User: The target is a cupin domain-containing protein from Chitinophaga, and the binder is a nanobody.
Target sequence: MKGTNVMQIAGNEKVKSCPILKTKRFDATLLIMQQGHQIPPHTSSANAMILILEGRIAFMLNEEVTILETGDVFSFGANEIHALQALETARFILIK
Starting nanobody sequence: QVQLVESGGGLVQAGGSLRLSCAASGSFFYIDQMGWYRQAPGKQREVVATSFYGGDIFYADSVKGRFTISRDNDKNTVDLQMNNLKPEDTADYYCRAKARYRSGEERVYWGQGTQVTVSS

Co-folded model of the target and the binder:
């Protein structure tokens, strides 16, 4: 997708996943989470990074809970248990 | 530093309710997070719920809708109302506080724990 503004992609689903880019080295996905919805505890098969574009997320990593806001970048390793809760409707890019 | 005193645990039948309380005392600029963690025998300690100073709240998926955390920033207390208890909720429950100091330093403190047993 060339020249796509990820802030303009519509998403009314509780959690929407929109592939942005697939490469040999990484994939980038837009996620849109509605306020109050969550992604339950799970692990990722690869190291990952997220960039918050809009909203507020409570991010649980192991025992720690961190509030992430617009502009925050947060990374986590493969096999680390994590969960997310949208405190406000949020948009973020997942790279893994 | 910071001392945490928990109360309210005990034995209850499945479907019942309990209320846990925790009070923080000591020296700090403010307590950023106050919350509840639990550890069942043979399992790792996990977050149950935590309340941030600004009013944000996180609930573990397994307790959302059944447990309610409430916090009094003036008294530095945090309570956990546990409704519709299940045998799976049986654990030692620990109060956890993340205190902030004027230096910018943060420190984590734990209570001694209070046992909750839910019989089927």
């Amino acid at each position: 997708m060339k020249g796509t503004n990820v802030m303009q992609i519509a998403g009314n689903e509780k959690v929407k996943s929109c592939p942005i880019l697939k490469t040999k080295r990484f994939d980038a996905t837009l996620l849109i989470m509605q306020q109050g919805h969550q992604i339950p505890p799970h692990t990722s098969s690869a190291n990952a990074m997220i960039l918050i574009l809009e909203g507020r997320i409570a991010f649980m990593l192991n025992e720690e809970v961190t509030i992430l806001e617009t502009g925050d970048v947060f990374s986590f390793g493969a096999n680390e248990i994590h969960a997310l809760q949208a405190l406000e409707t949020a948009r973020f890019i997942l790279i893994k | 530093q910071v001392q945490l005193v928990e109360s309210g645990g005990g034995l209850v039948q499945a479907g019942g309710s309990l209320r846990l309380s925790c009070a923080a005392s000591g020296s700090f600029f403010y307590i950023d997070q106050m919350g509840w963690y639990r550890q069942a025998p043979g399992k790792q300690r996990e977050v149950v719920a935590t309340s941030f100073y600004g009013g944000d709240i996180f609930y573990a998926d397994s307790v959302k809708g059944r447990f309610t955390i409430s916090r009094d920033n003036d008294k530095n207390t945090v309570d956990l109302q546990m409704n519709n208890l299940k045998p799976e909720d049986t654990a030692d429950y620990y109060c956890r506080a993340k205190a902030r100091y004027r230096s910018g330093e943060e420190r984590v403190y734990w209570g001694q724990g209070t046992q909750v047993t839910v019989s089927s």
Where does the nanobody sit?

Expert: Numbering simply runs along each chain as shown. Every structure here is a computed model, and every effect on binding is a computational judgment, drawn from how well a structure prediction model rates the interface; nothing is measured.

The modelled site is mostly strands. Its greasy part includes the target's Met60, Val65, Ile67 and Leu87, with charged Arg56, Glu63 and Glu64 nearby. From the nanobody's CDR2, Thr50, Phe52 and Phe58 pack on this surface, while Asp56 forms a salt bridge with the target's Arg56. In CDR3, Arg96 and Lys98 both pair with the target's Glu64. In CDR1, the Gln33 side chain hydrogen-bonds to the backbone of the target's Val65. Framework residues Tyr37, Arg45, Val47, Asp61 and Lys64 add contacts at the edges.

User: Take this as the parent sequence. Round 1 is p.Thr50Asp + p.Asp56Ser + p.Arg96Asn. What is at stake?

Expert: Thr50 packs on the target's Val65, Asp56 pairs with Arg56 and touches Leu87, and Arg96 pairs with Glu64. The trio is predicted to be severely damaging, so the parent sequence stays. The model offers no dependable placement, so new contacts can't be read. A likely factor is charge: two salt bridges lose their binder half, and an acid arrives beside a valine. The three effects can't be separated.

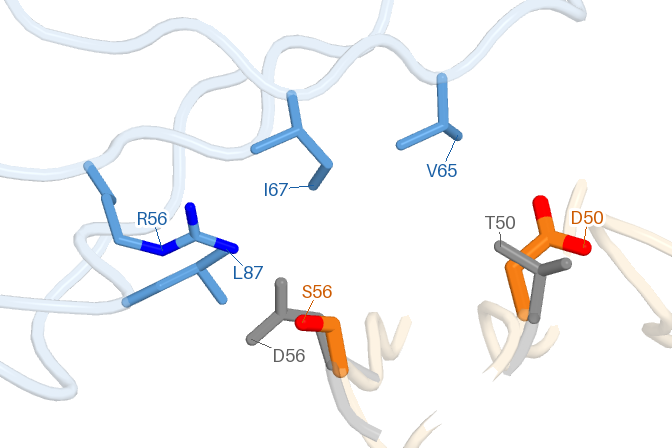
Close-up of p.Asp56Ser + p.Thr50Asp, laid onto the earlier pose, with the target's Arg56, Val65, Ile67 and Leu87; old side chains are gray, new ones orange, target residues blue. Here and below, any dashes link polar atoms that lie close in one sampled model; the text goes by what most predictions agree on, which may be fewer bonds.

User: Round 2 is a single substitution, p.Phe58Met. Does another greasy side chain do?

Expert: Phe58 packs on the target's Met60, Val65 and Gln85. Methionine here is predicted to be damaging, and the parent sequence is kept. Its contacts can't be trusted in the resulting model. Since methionine is also hydrophobic, the missing aromatic ring is the probable problem.

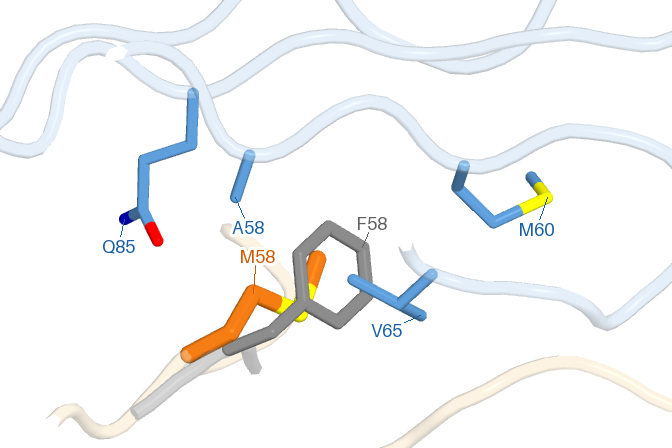
Close-up of p.Phe58Met with the target's Ala58, Met60, Val65 and Gln85.

User: Round 3 tries p.Phe58Leu at the same place. What follows?

Expert: The same three target residues are involved: Met60, Val65 and Gln85. This too is predicted to be damaging, so Phe58 remains. Again the model doesn't settle on a reliable arrangement. Leucine is smaller and has no ring, which probably leaves this patch less well covered.

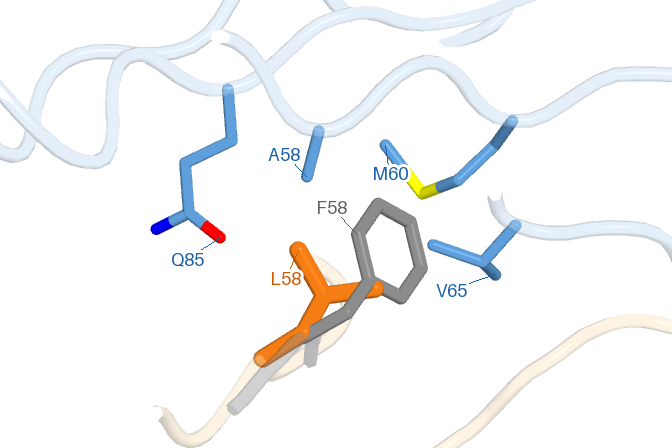
Close-up of p.Phe58Leu with the target's Ala58, Met60, Val65 and Gln85.

User: Round 4 combines p.Asp56Phe + p.Tyr59Phe + p.Arg96Ser. What did the old residues do?

Expert: Asp56 and Arg96 hold salt bridges to the target's Arg56 and Glu64, and Asp56 also packs on Leu87. Tyr59 only grazes the target's Gln38 and Gln85. Together the substitutions are predicted to be severely damaging, and none is carried forward. No trustworthy contacts emerge. Losing both charged partners is a plausible cause, though the set doesn't show which change matters most.

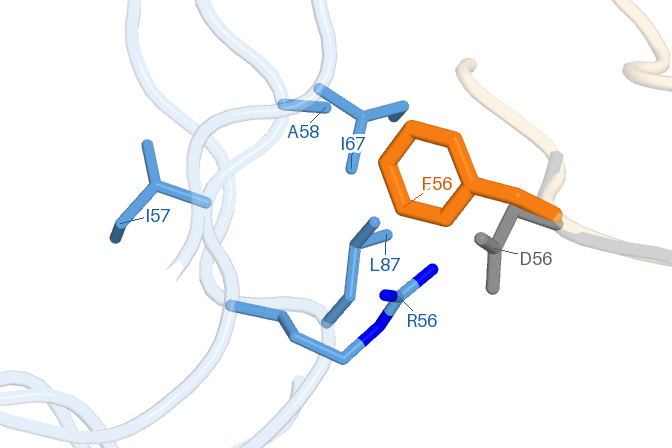
Close-up of p.Asp56Phe, laid onto the earlier pose, with the target's Arg56, Ile57, Ala58, Ile67 and Leu87.

User: Round 5 is p.Phe58Tyr + p.Lys98Arg + p.Arg100Leu. Two of those look conservative.

Expert: They do: Phe58 keeps an aromatic ring, and Lys98, which pairs with the target's Glu64, keeps a positive charge. Arg100 has no steady contact with the target. Even so, the combination is predicted to be severely damaging, and the parent sequence is unchanged. With no reliable pose, the contacts can't say which substitution is to blame.

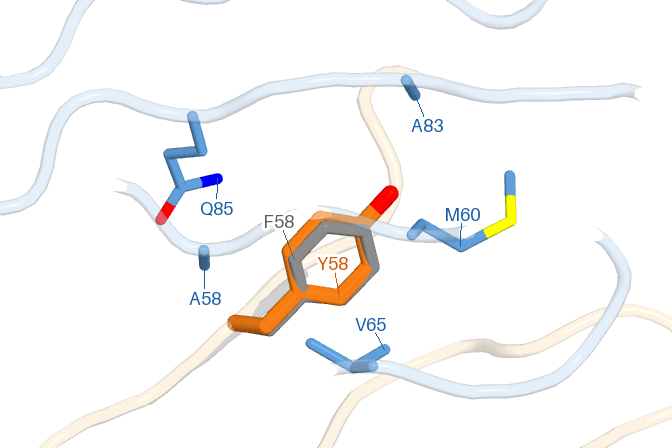
Close-up of p.Phe58Tyr with the target's Ala58, Met60, Val65, Ala83 and Gln85.

User: Round 6 is p.Phe52Asn + p.Asp56Thr + p.Tyr59Ile. What does Phe52 contribute?

Expert: It packs on the target's Val65 and Ile67. Asp56 supplies the salt bridge to Arg56 and a contact with Leu87, while Tyr59 makes only slight contact. The outcome is predicted to be severely damaging, so all three revert. The interface is not confidently modelled. Asparagine is small and polar, probably a poor match for valine and isoleucine, and threonine can't replace the lost charge; their shares remain unknown.

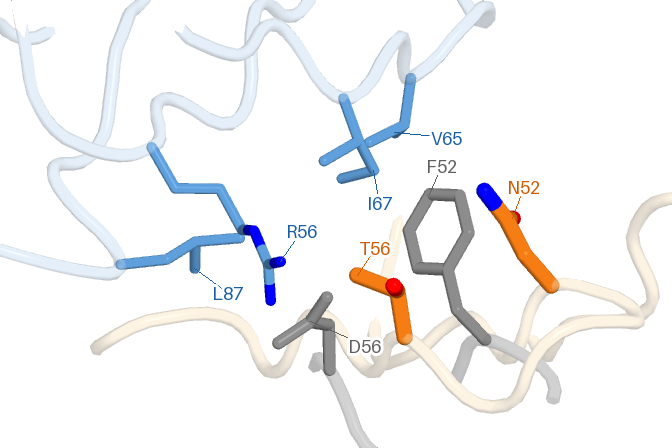
Close-up of p.Asp56Thr + p.Phe52Asn with the target's Arg56, Val65, Ile67 and Leu87.

User: Round 7 is p.Phe58His + p.Tyr59His + p.Arg96Tyr. Does histidine's ring serve at 58?

Expert: Phe58 covers the target's Met60, Val65 and Gln85, Tyr59 sits at the margin, and Arg96 pairs with Glu64. The trio is predicted to be severely damaging and is dropped. No contacts can be read with confidence. Histidine is aromatic but more polar than phenylalanine, which may suit this patch less; the loss of Arg96's charge may matter as well.

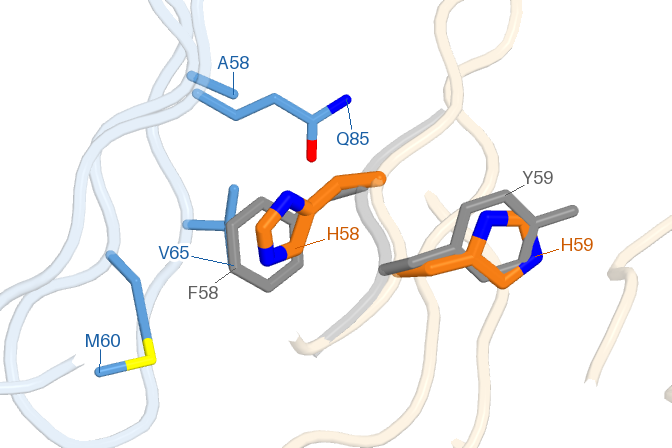
Close-up of p.Phe58His + p.Tyr59His, laid onto the earlier pose, with the target's Ala58, Met60, Val65 and Gln85.

User: Round 8 is p.Phe29Ser, in CDR1. Does Phe29 touch the target?

Expert: Not steadily. The substitution is predicted to be advantageous, and Ser29 joins the parent sequence. Serine makes no steady contact either. Elsewhere, the binder's Val47 now packs on the target's Val65, but the contacts don't explain why a change at position 29 helps.

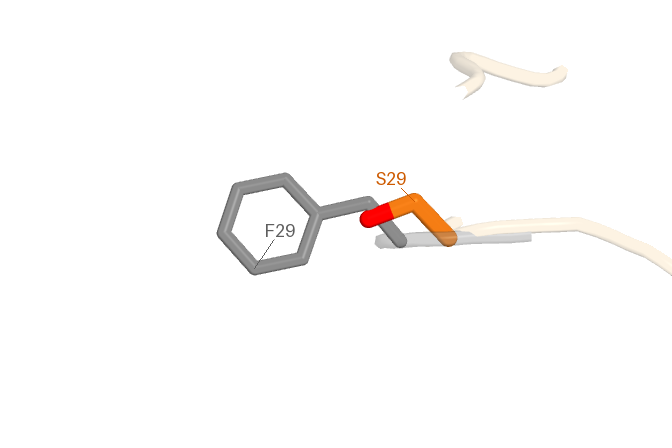
Close-up of p.Phe29Ser, with no target residue close enough to be drawn.

User: Round 9, on that new parent, is p.Asp56Arg + p.Phe58Tyr + p.Lys98Gly. What is being replaced?

Expert: Asp56 pairs with the target's Arg56 and packs on Leu87. Phe58 now reaches Ala58 as well as Met60, Val65 and Gln85, and Lys98 pairs with Glu64. The combination is predicted to be damaging, so the parent sequence holds. The nanobody is modelled in a different pose, where none of the three new residues has a steady target contact. Placing Arg56 opposite the target's own Arg56 would set like charges together, a likely contributor but not an isolated one.

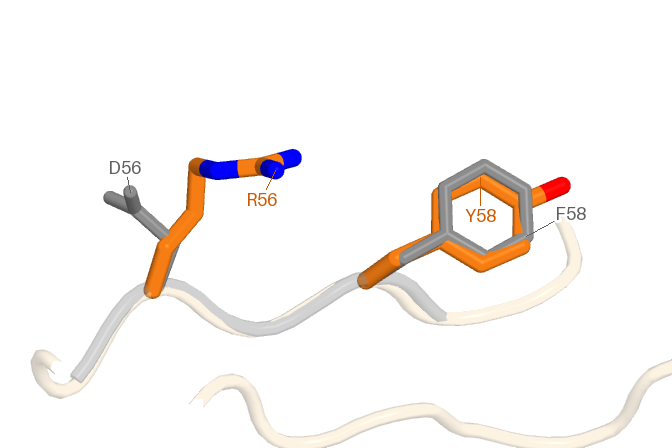
Close-up of p.Phe58Tyr + p.Asp56Arg, with the old binder laid onto the new pose and no target residue close enough to be drawn.

User: Round 10 is p.Phe52Tyr + p.Phe58Tyr + p.Tyr59Gln. Both phenylalanines stay aromatic.

Expert: Phe52 packs on the target's Val65 and Ile67, and Phe58 on Ala58, Met60, Val65 and Gln85. Tyr59 now uses its backbone to hydrogen-bond with Gln85. The set is predicted to be severely damaging and goes no further. The model gives no firm pose, and the contacts leave the cause open.

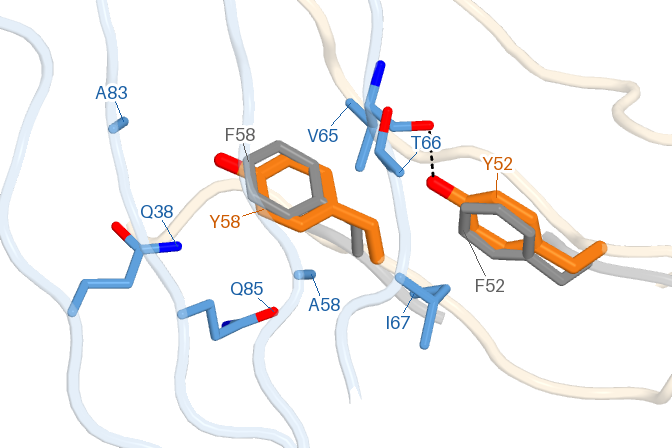
Close-up of p.Phe58Tyr + p.Phe52Tyr with the target's Gln38, Ala58, Val65, Thr66, Ile67, Ala83 and Gln85.

User: Round 11 isolates position 52 with p.Phe52Met. Can methionine cover the same ground?

Expert: Phe52's partners are the target's Val65 and Ile67. The substitution is predicted to be damaging, and Phe52 stays. Yet Met52 still packs on both residues; what disappears is Val47's contact with the target's Val65. Losing the flat aromatic ring probably weakens the packing, even with the same neighbors.

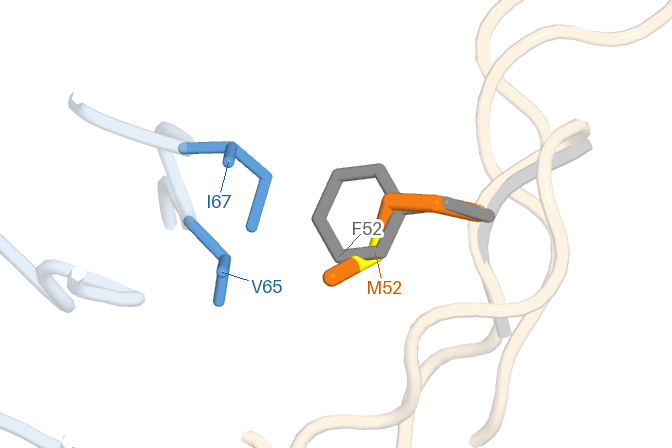
Close-up of p.Phe52Met with the target's Val65 and Ile67.

User: Round 12 is p.Tyr30Asn + p.Tyr53Arg + p.Phe58Tyr. Which of these touch the target?

Expert: Only Phe58, through Ala58, Met60, Val65 and Gln85; Tyr30 and Tyr53 have no steady contact. The trio is predicted to be advantageous, and all three substitutions enter the parent sequence. Tyr58 keeps every one of those contacts, consistent with its retained ring, while Asp56 additionally packs on the target's Ile67. The gain can't be assigned to any one change.

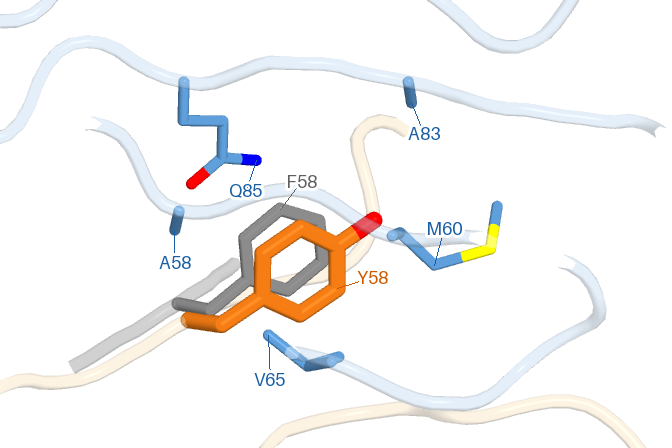
Close-up of p.Phe58Tyr with the target's Ala58, Met60, Val65, Ala83 and Gln85.

User: Round 13 is p.Asp56Trp alone. Could a large ring replace the acid?

Expert: Asp56 pairs with the target's Arg56 and packs on Ile67 and Leu87. Tryptophan is predicted to be severely damaging here, so Asp56 is retained. No dependable contacts replace the old ones. The likely reason is the lost negative charge, which leaves the target's Arg56 without its partner.

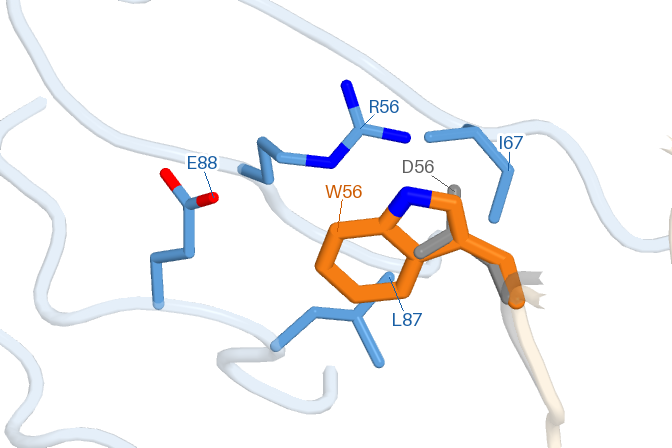
Close-up of p.Asp56Trp, laid onto the earlier pose, with the target's Arg56, Ile67, Leu87 and Glu88.

User: Round 14 is p.Arg96Tyr, this time without companions. What happens to the Glu64 contact?

Expert: Arg96 makes a salt bridge with the target's Glu64. Its replacement is predicted to be damaging, and the arginine is kept. Tyr96 finds no steady contact, and Gln33 also loses its hydrogen bond to the backbone of the target's Val65. An uncharged side chain can't restore the salt bridge, which probably accounts for some of the harm.

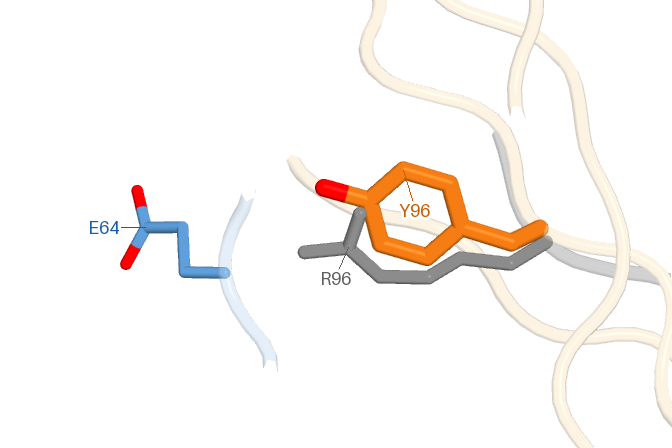
Close-up of p.Arg96Tyr with the target's Glu64.

User: Round 15 is p.Thr50Val + p.Phe52Trp + p.Tyr59Asn, all in CDR2. What do they start from?

Expert: Thr50 packs on the target's Val65, Phe52 on Val65 and Ile67, and Tyr59 hydrogen-bonds to Gln85 through its backbone. Together the substitutions are predicted to be advantageous, and all three are carried forward. Each new residue keeps its predecessor's contacts, and the binder's Ile57 adds a backbone hydrogen bond to Gln85. Greasier Val50 and broader Trp52 plausibly suit the hydrophobic surface, but their separate effects are unknown.

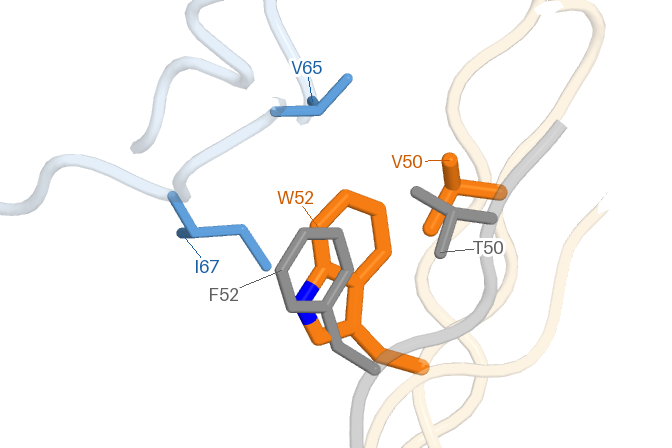
Close-up of p.Phe52Trp + p.Thr50Val with the target's Val65 and Ile67.

User: Round 16 is p.Tyr58Arg. Does a long charged side chain work there?

Expert: Tyr58 packs on the target's Ala58, Met60, Val65 and Gln85. Arginine is predicted to be severely damaging, so Tyr58 remains. The model supports no reliable new contacts. Putting a charge where an aromatic ring covers mostly greasy residues is the probable fault.

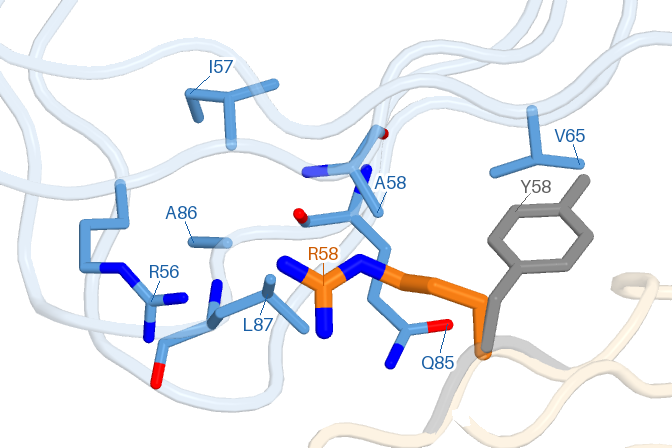
Close-up of p.Tyr58Arg, laid onto the earlier pose, with the target's Arg56, Ile57, Ala58, Val65, Gln85, Ala86 and Leu87.

User: Which sequence stands as the best overall?

Expert: The parent sequence from round 15, which carries Ser29, Asn30, Val50, Trp52, Arg53, Tyr58 and Asn59. Against the start, it is predicted to be strongly advantageous, with a confidently modelled interface.
Final nanobody sequence: QVQLVESGGGLVQAGGSLRLSCAASGSFSNIDQMGWYRQAPGKQREVVAVSWRGGDIYNADSVKGRFTISRDNDKNTVDLQMNNLKPEDTADYYCRAKARYRSGEERVYWGQGTQVTVSS

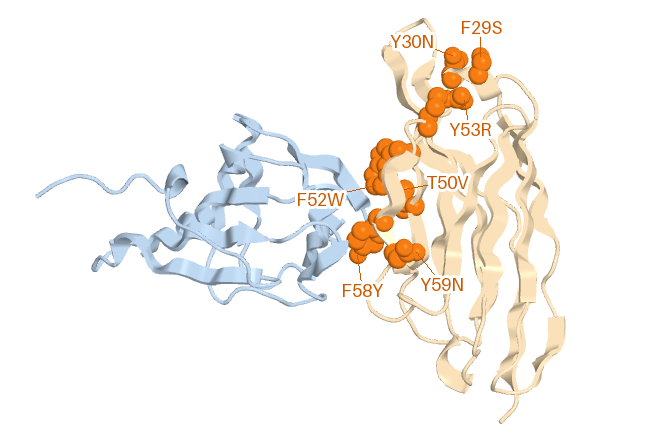
The whole final complex, with the target pale blue, the binder pale orange, and side chains that differ from the start shown as orange spheres.

User: What, then, does this target want from a binder?

Expert: The predictions favor an aromatic, hydrophobic center framed by matched charges. At position 58, phenylalanine and tyrosine both appear in favored designs, while methionine, leucine and arginine each fail alone; histidine fails only in company. At 52, phenylalanine and tryptophan are favored and methionine is not. Asparagine and tyrosine there were tried only in failing groups, so their own effects are uncertain.

Position 56 should keep its aspartate for the target's Arg56: tryptophan fails alone, and every other replacement sits in a failing group. Position 96 should keep arginine for Glu64, since tyrosine fails alone. Lys98 pairs with Glu64 too, but its replacements were never isolated. At position 50, a small side chain such as threonine or valine fits beside the target's Val65; aspartate is suspect, though untested alone. Position 59 accepts tyrosine or asparagine, perhaps because its contact comes from the backbone.

Avoid removing the acid at 56, the positive charge at 96, or the rings at 52 and 58. Residues away from the interface still deserve attention: p.Phe29Ser is predicted to help for reasons the contacts don't reveal.